# Substitutions in a nanobody against a DsrE family protein

The target is a bacterial DsrE family protein: MAEELKLLIHVAQKERWDIATKNALNFLKTAKEGETLKVVLIANGDSVTRCTKCDRALFDNLKQLVLDGGKVFLCENSLRNFEIPKSRLPEVFDTVPAAIRALVDYQRDGWIYVRP

The starting nanobody, numbered sequentially along its chain: QVQLVESGGGLVQAGGSLRLSCAASGFTVSNNNMGWYRQAPGKEREFVAAIFARGGSTYYADSVKGRFTISRDNAKNTVYLQMNSLKPEDTAVYYCAVNKFDPSNIRDFGIYWGQGTQVTVSS

Structure prediction before any mutation:
Amino acid sequence: MAEELKLLIHVAQKERWDIATKNALNFLKTAKEGETLKVVLIANGDSVTRCTKCDRALFDNLKQLVLDGGKVFLCENSLRNFEIPKSRLPEVFDTVPAAIRALVDYQRDGWIYVRP
Amino acid sequence: QVQLVESGGGLVQAGGSLRLSCAASGFTVSNNNMGWYRQAPGKEREFVAAIFARGGSTYYADSVKGRFTISRDNAKNTVYLQMNSLKPEDTAVYYCAVNKFDPSNIRDFGIYWGQGTQVTVSS
Repeated sequence: MAEELKLLIHVAQKERWDIATKNALNFLKTAKEGETLKVVLIANGDSVTRCTKCDRALFDNLKQLVLDGGKVFLCENSLRNFEIPKSRLPEVFDTVPAAIRALVDYQRDGWIYVRP
Repeated sequence: QVQLVESGGGLVQAGGSLRLSCAASGFTVSNNNMGWYRQAPGKEREFVAAIFARGGSTYYADSVKGRFTISRDNAKNTVYLQMNSLKPEDTAVYYCAVNKFDPSNIRDFGIYWGQGTQVTVSS
């Protein structure tokens, strides 16, 4: 009866962080008996520019998401394009070399894609 | 193979202290976000404390701030929870957890739990 539900949320615009993060948190709260829920956020484009100076509310939600088992990845190509060094990122963020490749790899592994 | 083995639980009087240990194998503690959670009878599992891999930042549930301290010993691959000023409402099974992550292998992803250690605080 164990079932694994894998949600992949793509954040392509900086304005979408709040709803994307809330969607992830809400998803994790829907677990039914016997279900394992996983959620990954992958961000690229100008969405990465909001990550060095998250407001308090967004940071607290991202912290809670990571503490609940979620992962938040930023595109290294996008970070480079905006000249954001990894050392300036809050600890809730990890990175992937190229977000578009990670999006493909996750979907091939059965993750369900959503772009809020 | 990820394994987390909690120890150090027991019966303690209110106001007392306990130190929980979580011995980890199959991954490196300092490379992963680690946490402690607890579950009282009839309640949902709740977050207690976490230590982040990047930067070693620590976070606590409001109910335990100032009383509990999470730490890690990288040489022993072990995470600790120092619990001071214990209250009866801290009575629960305490679970160690890792939020496993490997960017080179996306299938190696998820939160893994230990089997738990009982903490009982008597008034």

All structures and changes in binding described here are predicted, not measured.

## CDR2 and the surface around target Glu91

The first trial changes arginine 54 to histidine and tyrosine 59 to phenylalanine. Arg54 hydrogen-bonds to the backbone of target Leu89, Pro90 and Phe93, and Tyr59 to target Glu91. Predicted binding is weaker. His54 only grazes the target and Phe59 keeps just target Lys63. New backbone hydrogen bonds from binder residues 55–57 to Glu91 apparently cannot compensate.

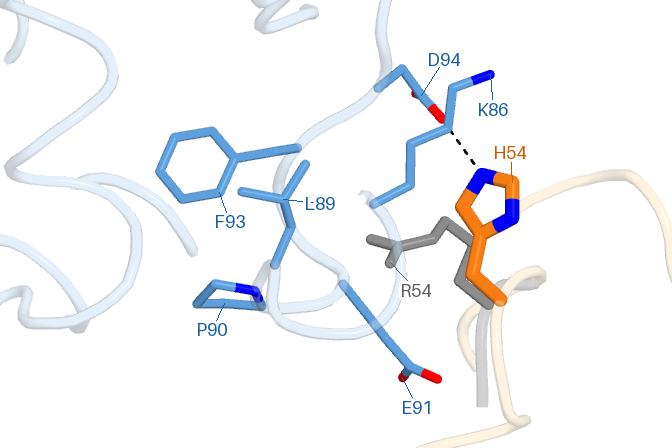
Arginine 54 (gray) to histidine (orange), with target residues including Leu89, Pro90, Glu91 and Phe93 in blue. Throughout, dashed lines are the polar contacts of just the one model drawn; the text counts only contacts that most of the models share.

The starting design remains the template, the best so far. Next comes phenylalanine 52 to leucine, replacing a ring that lies against target Val66, Leu67, Glu91 and Val92. The variant ranks lower. Leu52 retains only Glu91, probably being too small to cover the hydrophobic patch.

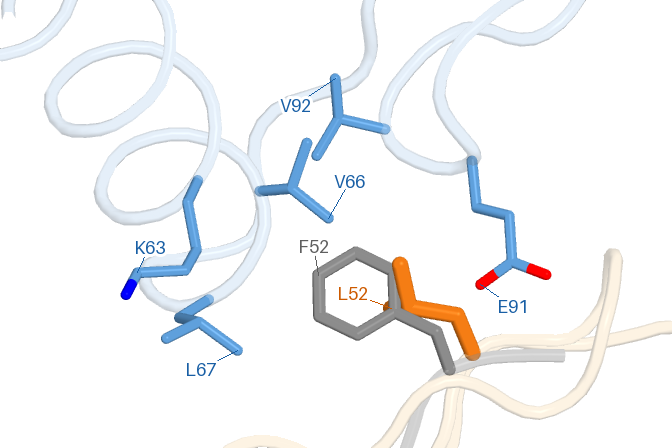
Phenylalanine 52 to leucine, with target Val66, Leu67, Glu91 and Val92.

Tyrosine 59 to arginine is paired with phenylalanine 109 to leucine. Tyr59 touches target Lys63 and Glu91; Phe109, in CDR3, meets target Lys38, Val40, Lys71 and Trp111. Predicted affinity is far lower. The nanobody cannot be placed reliably, so contacts offer no explanation.

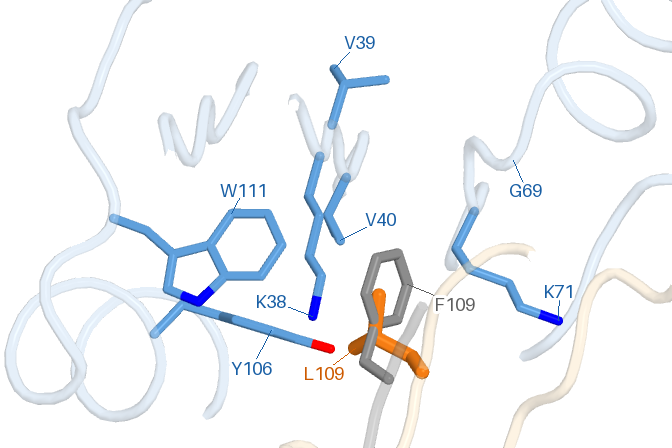
Phenylalanine 109 to leucine, with target Lys38, Val40, Lys71 and Trp111.

Tyrosine 59 to glutamine, alone, replaces the same ring beside target Lys63 and Glu91. It underperforms badly in silico, again leaving the binding position uncertain. Glutamine can form hydrogen bonds, which suggests that tyrosine's reach and rigid packing surface also matter.

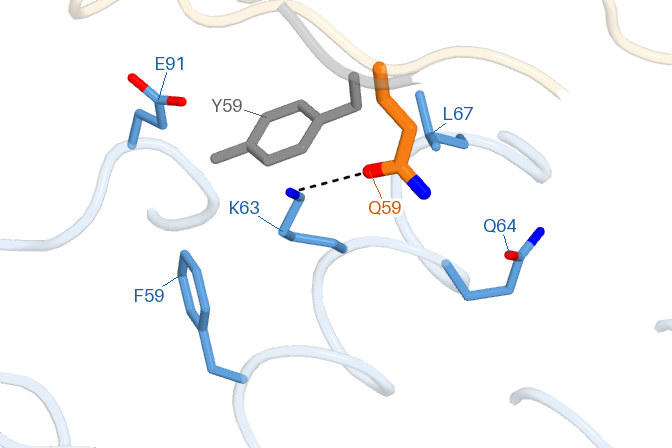
Tyrosine 59 to glutamine, with target Lys63, Leu67 and Glu91.

## CDR3 along the target's strands and helix

The next trial changes asparagine 99 to lysine and phenylalanine 101 to tyrosine. Asn99 hydrogen-bonds to the backbone of target Val66 and Gly70, while Phe101 rests on target Lys71 and Phe73. The pair ranks far lower. Lys99 bonds to the backbone of target Leu67 instead, and Tyr101 loses Phe73. Lysine may be too long here, but either substitution could be responsible.

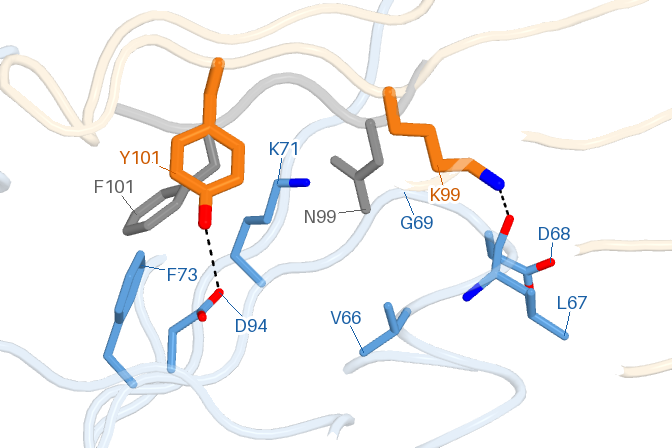
Asparagine 99 to lysine and phenylalanine 101 to tyrosine, with target Val66, Leu67, Lys71 and Phe73.

Isoleucine 106 to tyrosine comes with isoleucine 111 to methionine. Ile106 touches target Asp105 and Tyr106, and Ile111 touches target Gly69. Predicted binding is stronger, and both substitutions enter the template. The binder's Tyr106 spreads over target Phe73, Val96, Pro97, Ala102 and Tyr106, hydrogen-bonding to Asp105 and, through its backbone, to target Tyr106. Met111 makes little contact, so the ring's combination of hydrophobic cover and polar tip is the likelier explanation, though it is not tested alone.

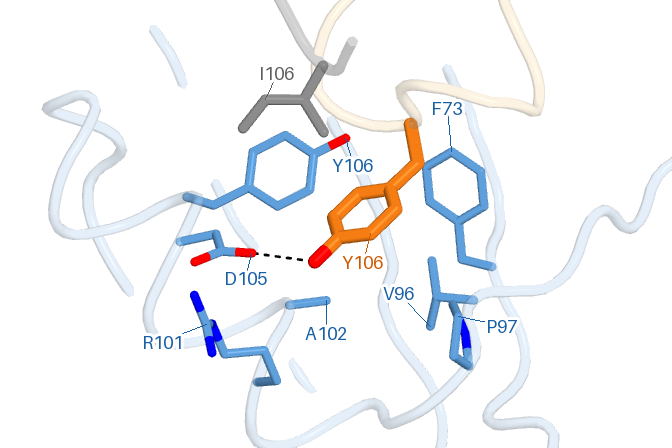
Isoleucine 106 to tyrosine, the old binder laid onto the new pose, with target Val96, Ala102, Asp105 and Tyr106.

Arginine 107 to leucine is then combined with phenylalanine 109 to leucine. Arg107 forms a salt bridge with target Asp109, and Phe109 lies against target Val40, Lys71, Tyr106 and Trp111. This design outperforms the template in silico and replaces it. Leu107 lines target Asp105, Tyr106 and Asp109. Leu109 trades target Lys71 for Phe73 and keeps a backbone hydrogen bond to target Lys38. Nonpolar packing seems to outweigh the salt bridge, and the earlier setback involving Leu109 now points toward Arg59.

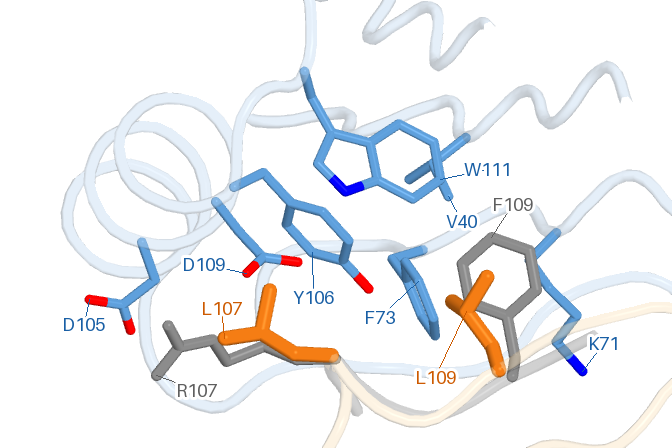
Arginine 107 to leucine and phenylalanine 109 to leucine, with target Val40, Phe73, Tyr106, Asp109 and Trp111.

## Contacts across CDR2 and CDR3

On this template, arginine 54 to methionine accompanies phenylalanine 101 to isoleucine. Arg54 still bonds to the target loop around Pro90, and Phe101 touches target Lys71, Phe73 and Asp94. Predicted affinity is lower. Met54 merely brushes target Glu91, and Ile101 loses Asp94. Like histidine, methionine fails to reproduce arginine's bonds to the backbone, a plausible cost in both trials.

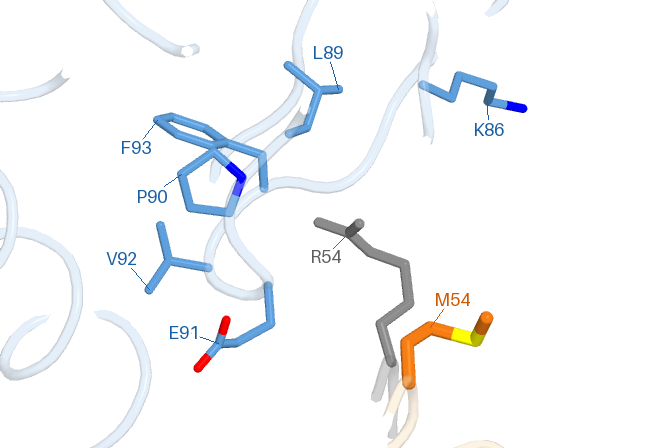
Arginine 54 to methionine, with target Leu89, Pro90, Glu91 and Phe93.

Leucine 107 to asparagine and methionine 111 to histidine alter the contacts with the target's Asp105–Asp109 helix segment and Gly69, respectively. Predicted binding is much weaker. Asn107 leaves the helix to hydrogen-bond with target Lys6, His111 bonds to the backbone of target Leu67, and binder Leu109 loses target Val40. The new polar contacts apparently do not repay the lost packing.

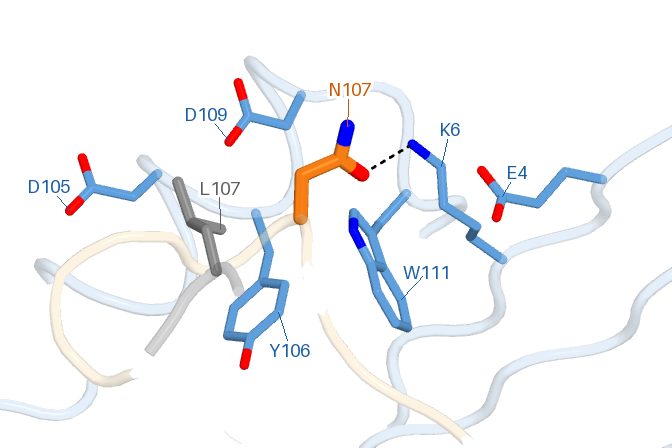
Leucine 107 to asparagine, with target Lys6, Asp105, Tyr106 and Asp109.

Tyrosine 59 to arginine returns, now with leucine 107 to glycine. Tyr59 contacts target Lys63 and Glu91, and Leu107 the target helix. The design ranks far lower, with no dependable model of the complex. Arginine may be repelled by Lys63, and glycine has no side chain to pack, but both ideas are conjecture.

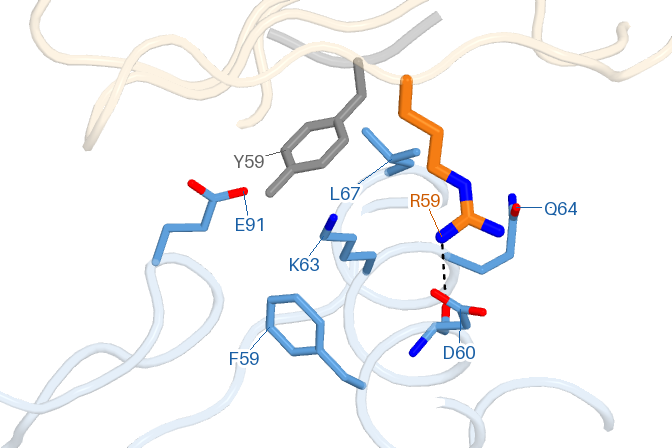
Tyrosine 59 to arginine, with target Phe59, Lys63 and Glu91.

Phenylalanine 52 to histidine is tried with phenylalanine 101 to leucine. The first ring covers target Val66, Leu67, Glu91 and Val92, the second target Lys71, Phe73 and Asp94. Predicted affinity falls sharply. Leu101 keeps those partners while His52 holds only Glu91, suggesting that a small polar ring suits the hydrophobic patch poorly.

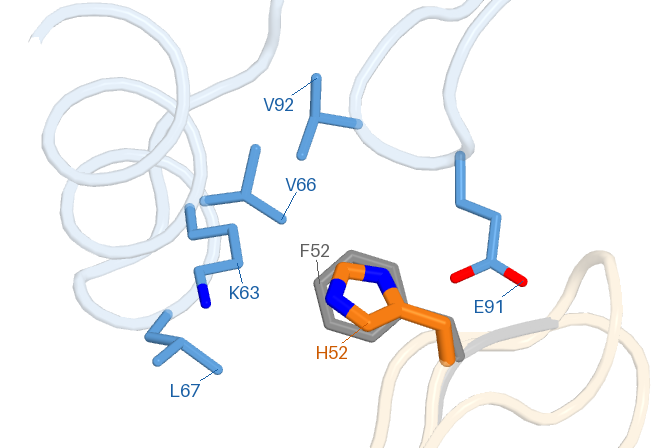
Phenylalanine 52 to histidine, with target Val66, Leu67, Glu91 and Val92.

Next are asparagine 99 to histidine and tyrosine 106 to tryptophan. Asn99 hydrogen-bonds to the backbone of target Val66 and Gly70, and binder Tyr106 to target Asp105. The variant underperforms in silico. His99 only rests on target Gly69, while Trp106 keeps much of the packing but loses Asp105. The missing hydrogen bonds at either site could explain the drop.

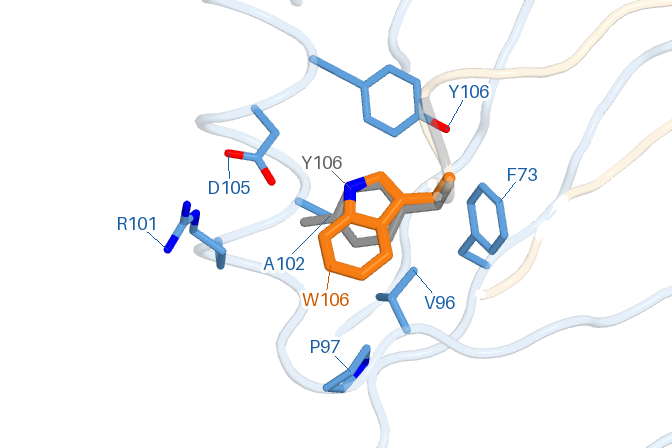
Tyrosine 106 to tryptophan, with target Val96, Pro97, Ala102 and Asp105.

Tyrosine 106 to tryptophan is also paired with glycine 110 to phenylalanine. The tyrosine bonds to target Asp105, whereas Gly110 just skims target Lys38. This combination ranks far lower. Trp106 again loses Asp105, Phe110 finds no lasting partner, and binder Phe101 parts from target Lys71, although binder Asn99 and Lys100 gain hydrogen bonds to it. The loop may need glycine's flexibility.

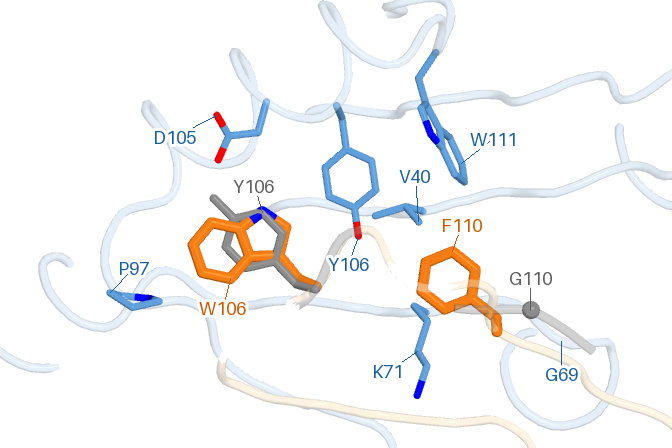
Tyrosine 106 to tryptophan and glycine 110 to phenylalanine, with target Lys71, Pro97, Asp105 and Tyr106.

Lysine 100 to tyrosine changes a residue with no persistent target contact. Predicted binding is stronger, and the substitution joins the template. Tyr100 has no persistent contact either, so the interface does not explain the gain; an effect on loop shape is possible.

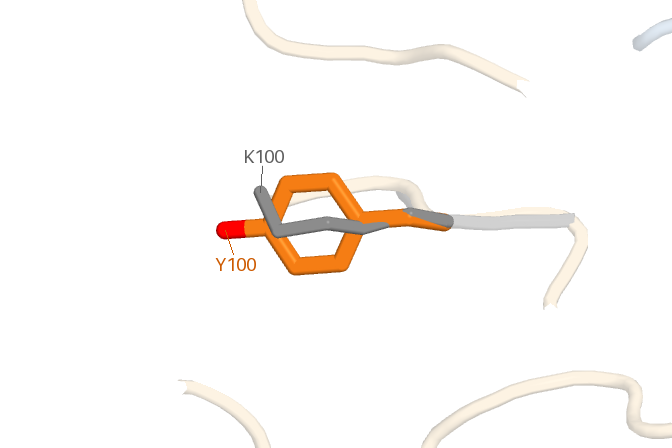
Lysine 100 to tyrosine, with no target residue close enough to draw.

## The patch at target Val66 and Leu67

Asparagine 33 to phenylalanine alters a CDR1 residue that scarcely reaches target Val66 and Lys71. Predicted affinity is essentially unchanged, and the template stays. Phe33 settles on target Val66 and Leu67, but binder Phe52 loses Leu67, so one contact may simply replace another.

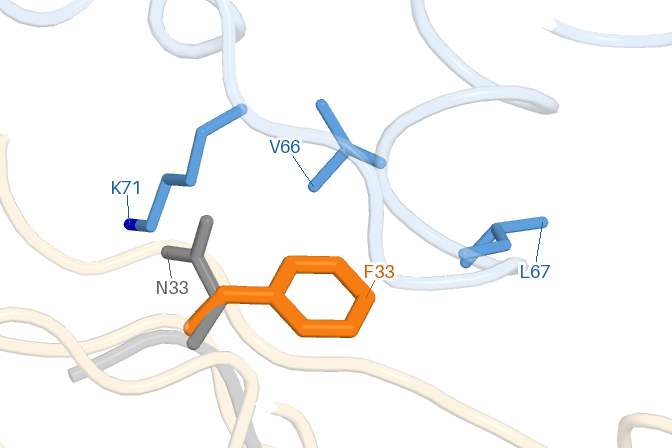
Asparagine 33 to phenylalanine, with target Val66, Leu67 and Lys71.

Phenylalanine 52 to tyrosine adds a hydroxyl to the ring touching target Lys63, Val66, Leu67, Glu91 and Val92. The variant ranks lower. Tyr52 hydrogen-bonds to the Lys63 backbone but gives up Leu67. As with leucine and histidine, reduced hydrophobic cover is the likely cost.

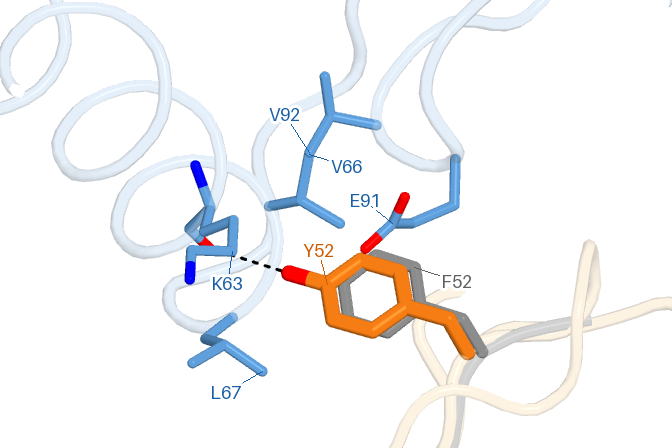
Phenylalanine 52 to tyrosine, with target Lys63, Val66, Leu67 and Val92.

## The whole interface

The best design carries Tyr100, Tyr106, Leu107, Leu109 and Met111. Its interface is confidently modelled, and its predicted binding is far stronger than the starting design's.

Its sequence: QVQLVESGGGLVQAGGSLRLSCAASGFTVSNNNMGWYRQAPGKEREFVAAIFARGGSTYYADSVKGRFTISRDNAKNTVYLQMNSLKPEDTAVYYCAVNYFDPSNYLDLGMYWGQGTQVTVSS

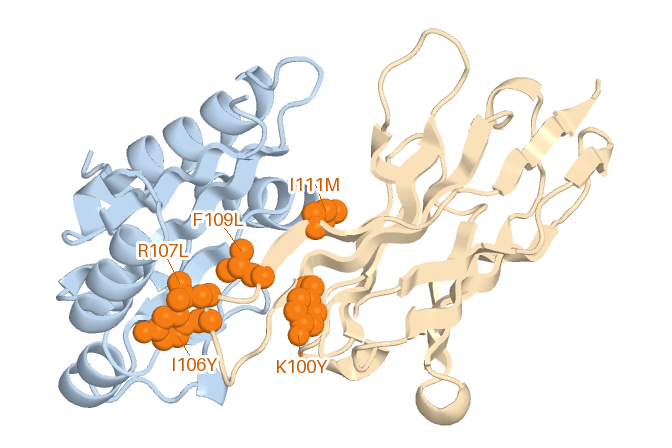
The final complex, with the target pale blue, the binder pale orange and side chains that differ from the start as orange spheres.

In CDR2, the predictions favor a nonpolar aromatic ring at 52 over target Val66, Leu67 and Val92, arginine at 54 for the target loop's backbone, and tyrosine at 59 to span target Lys63 and Glu91. The binder's Tyr37, Phe47 and Ser57 also make contacts but are never varied.

In CDR3, they favor a compact hydrogen-bonding asparagine at 99, phenylalanine at 101 against target Phe73, a tyrosine at 106 that both packs and bonds to target Asp105, and leucines at 107 and 109. Most of these preferences come from paired substitutions. Tyr100 helps for reasons unseen, and Met111's contribution is unclear. The predictions argue against smaller or more polar residues at 52 and 107, replacing Tyr59, bulk at 99 or 110, and buying a new hydrogen bond at the price of hydrophobic packing.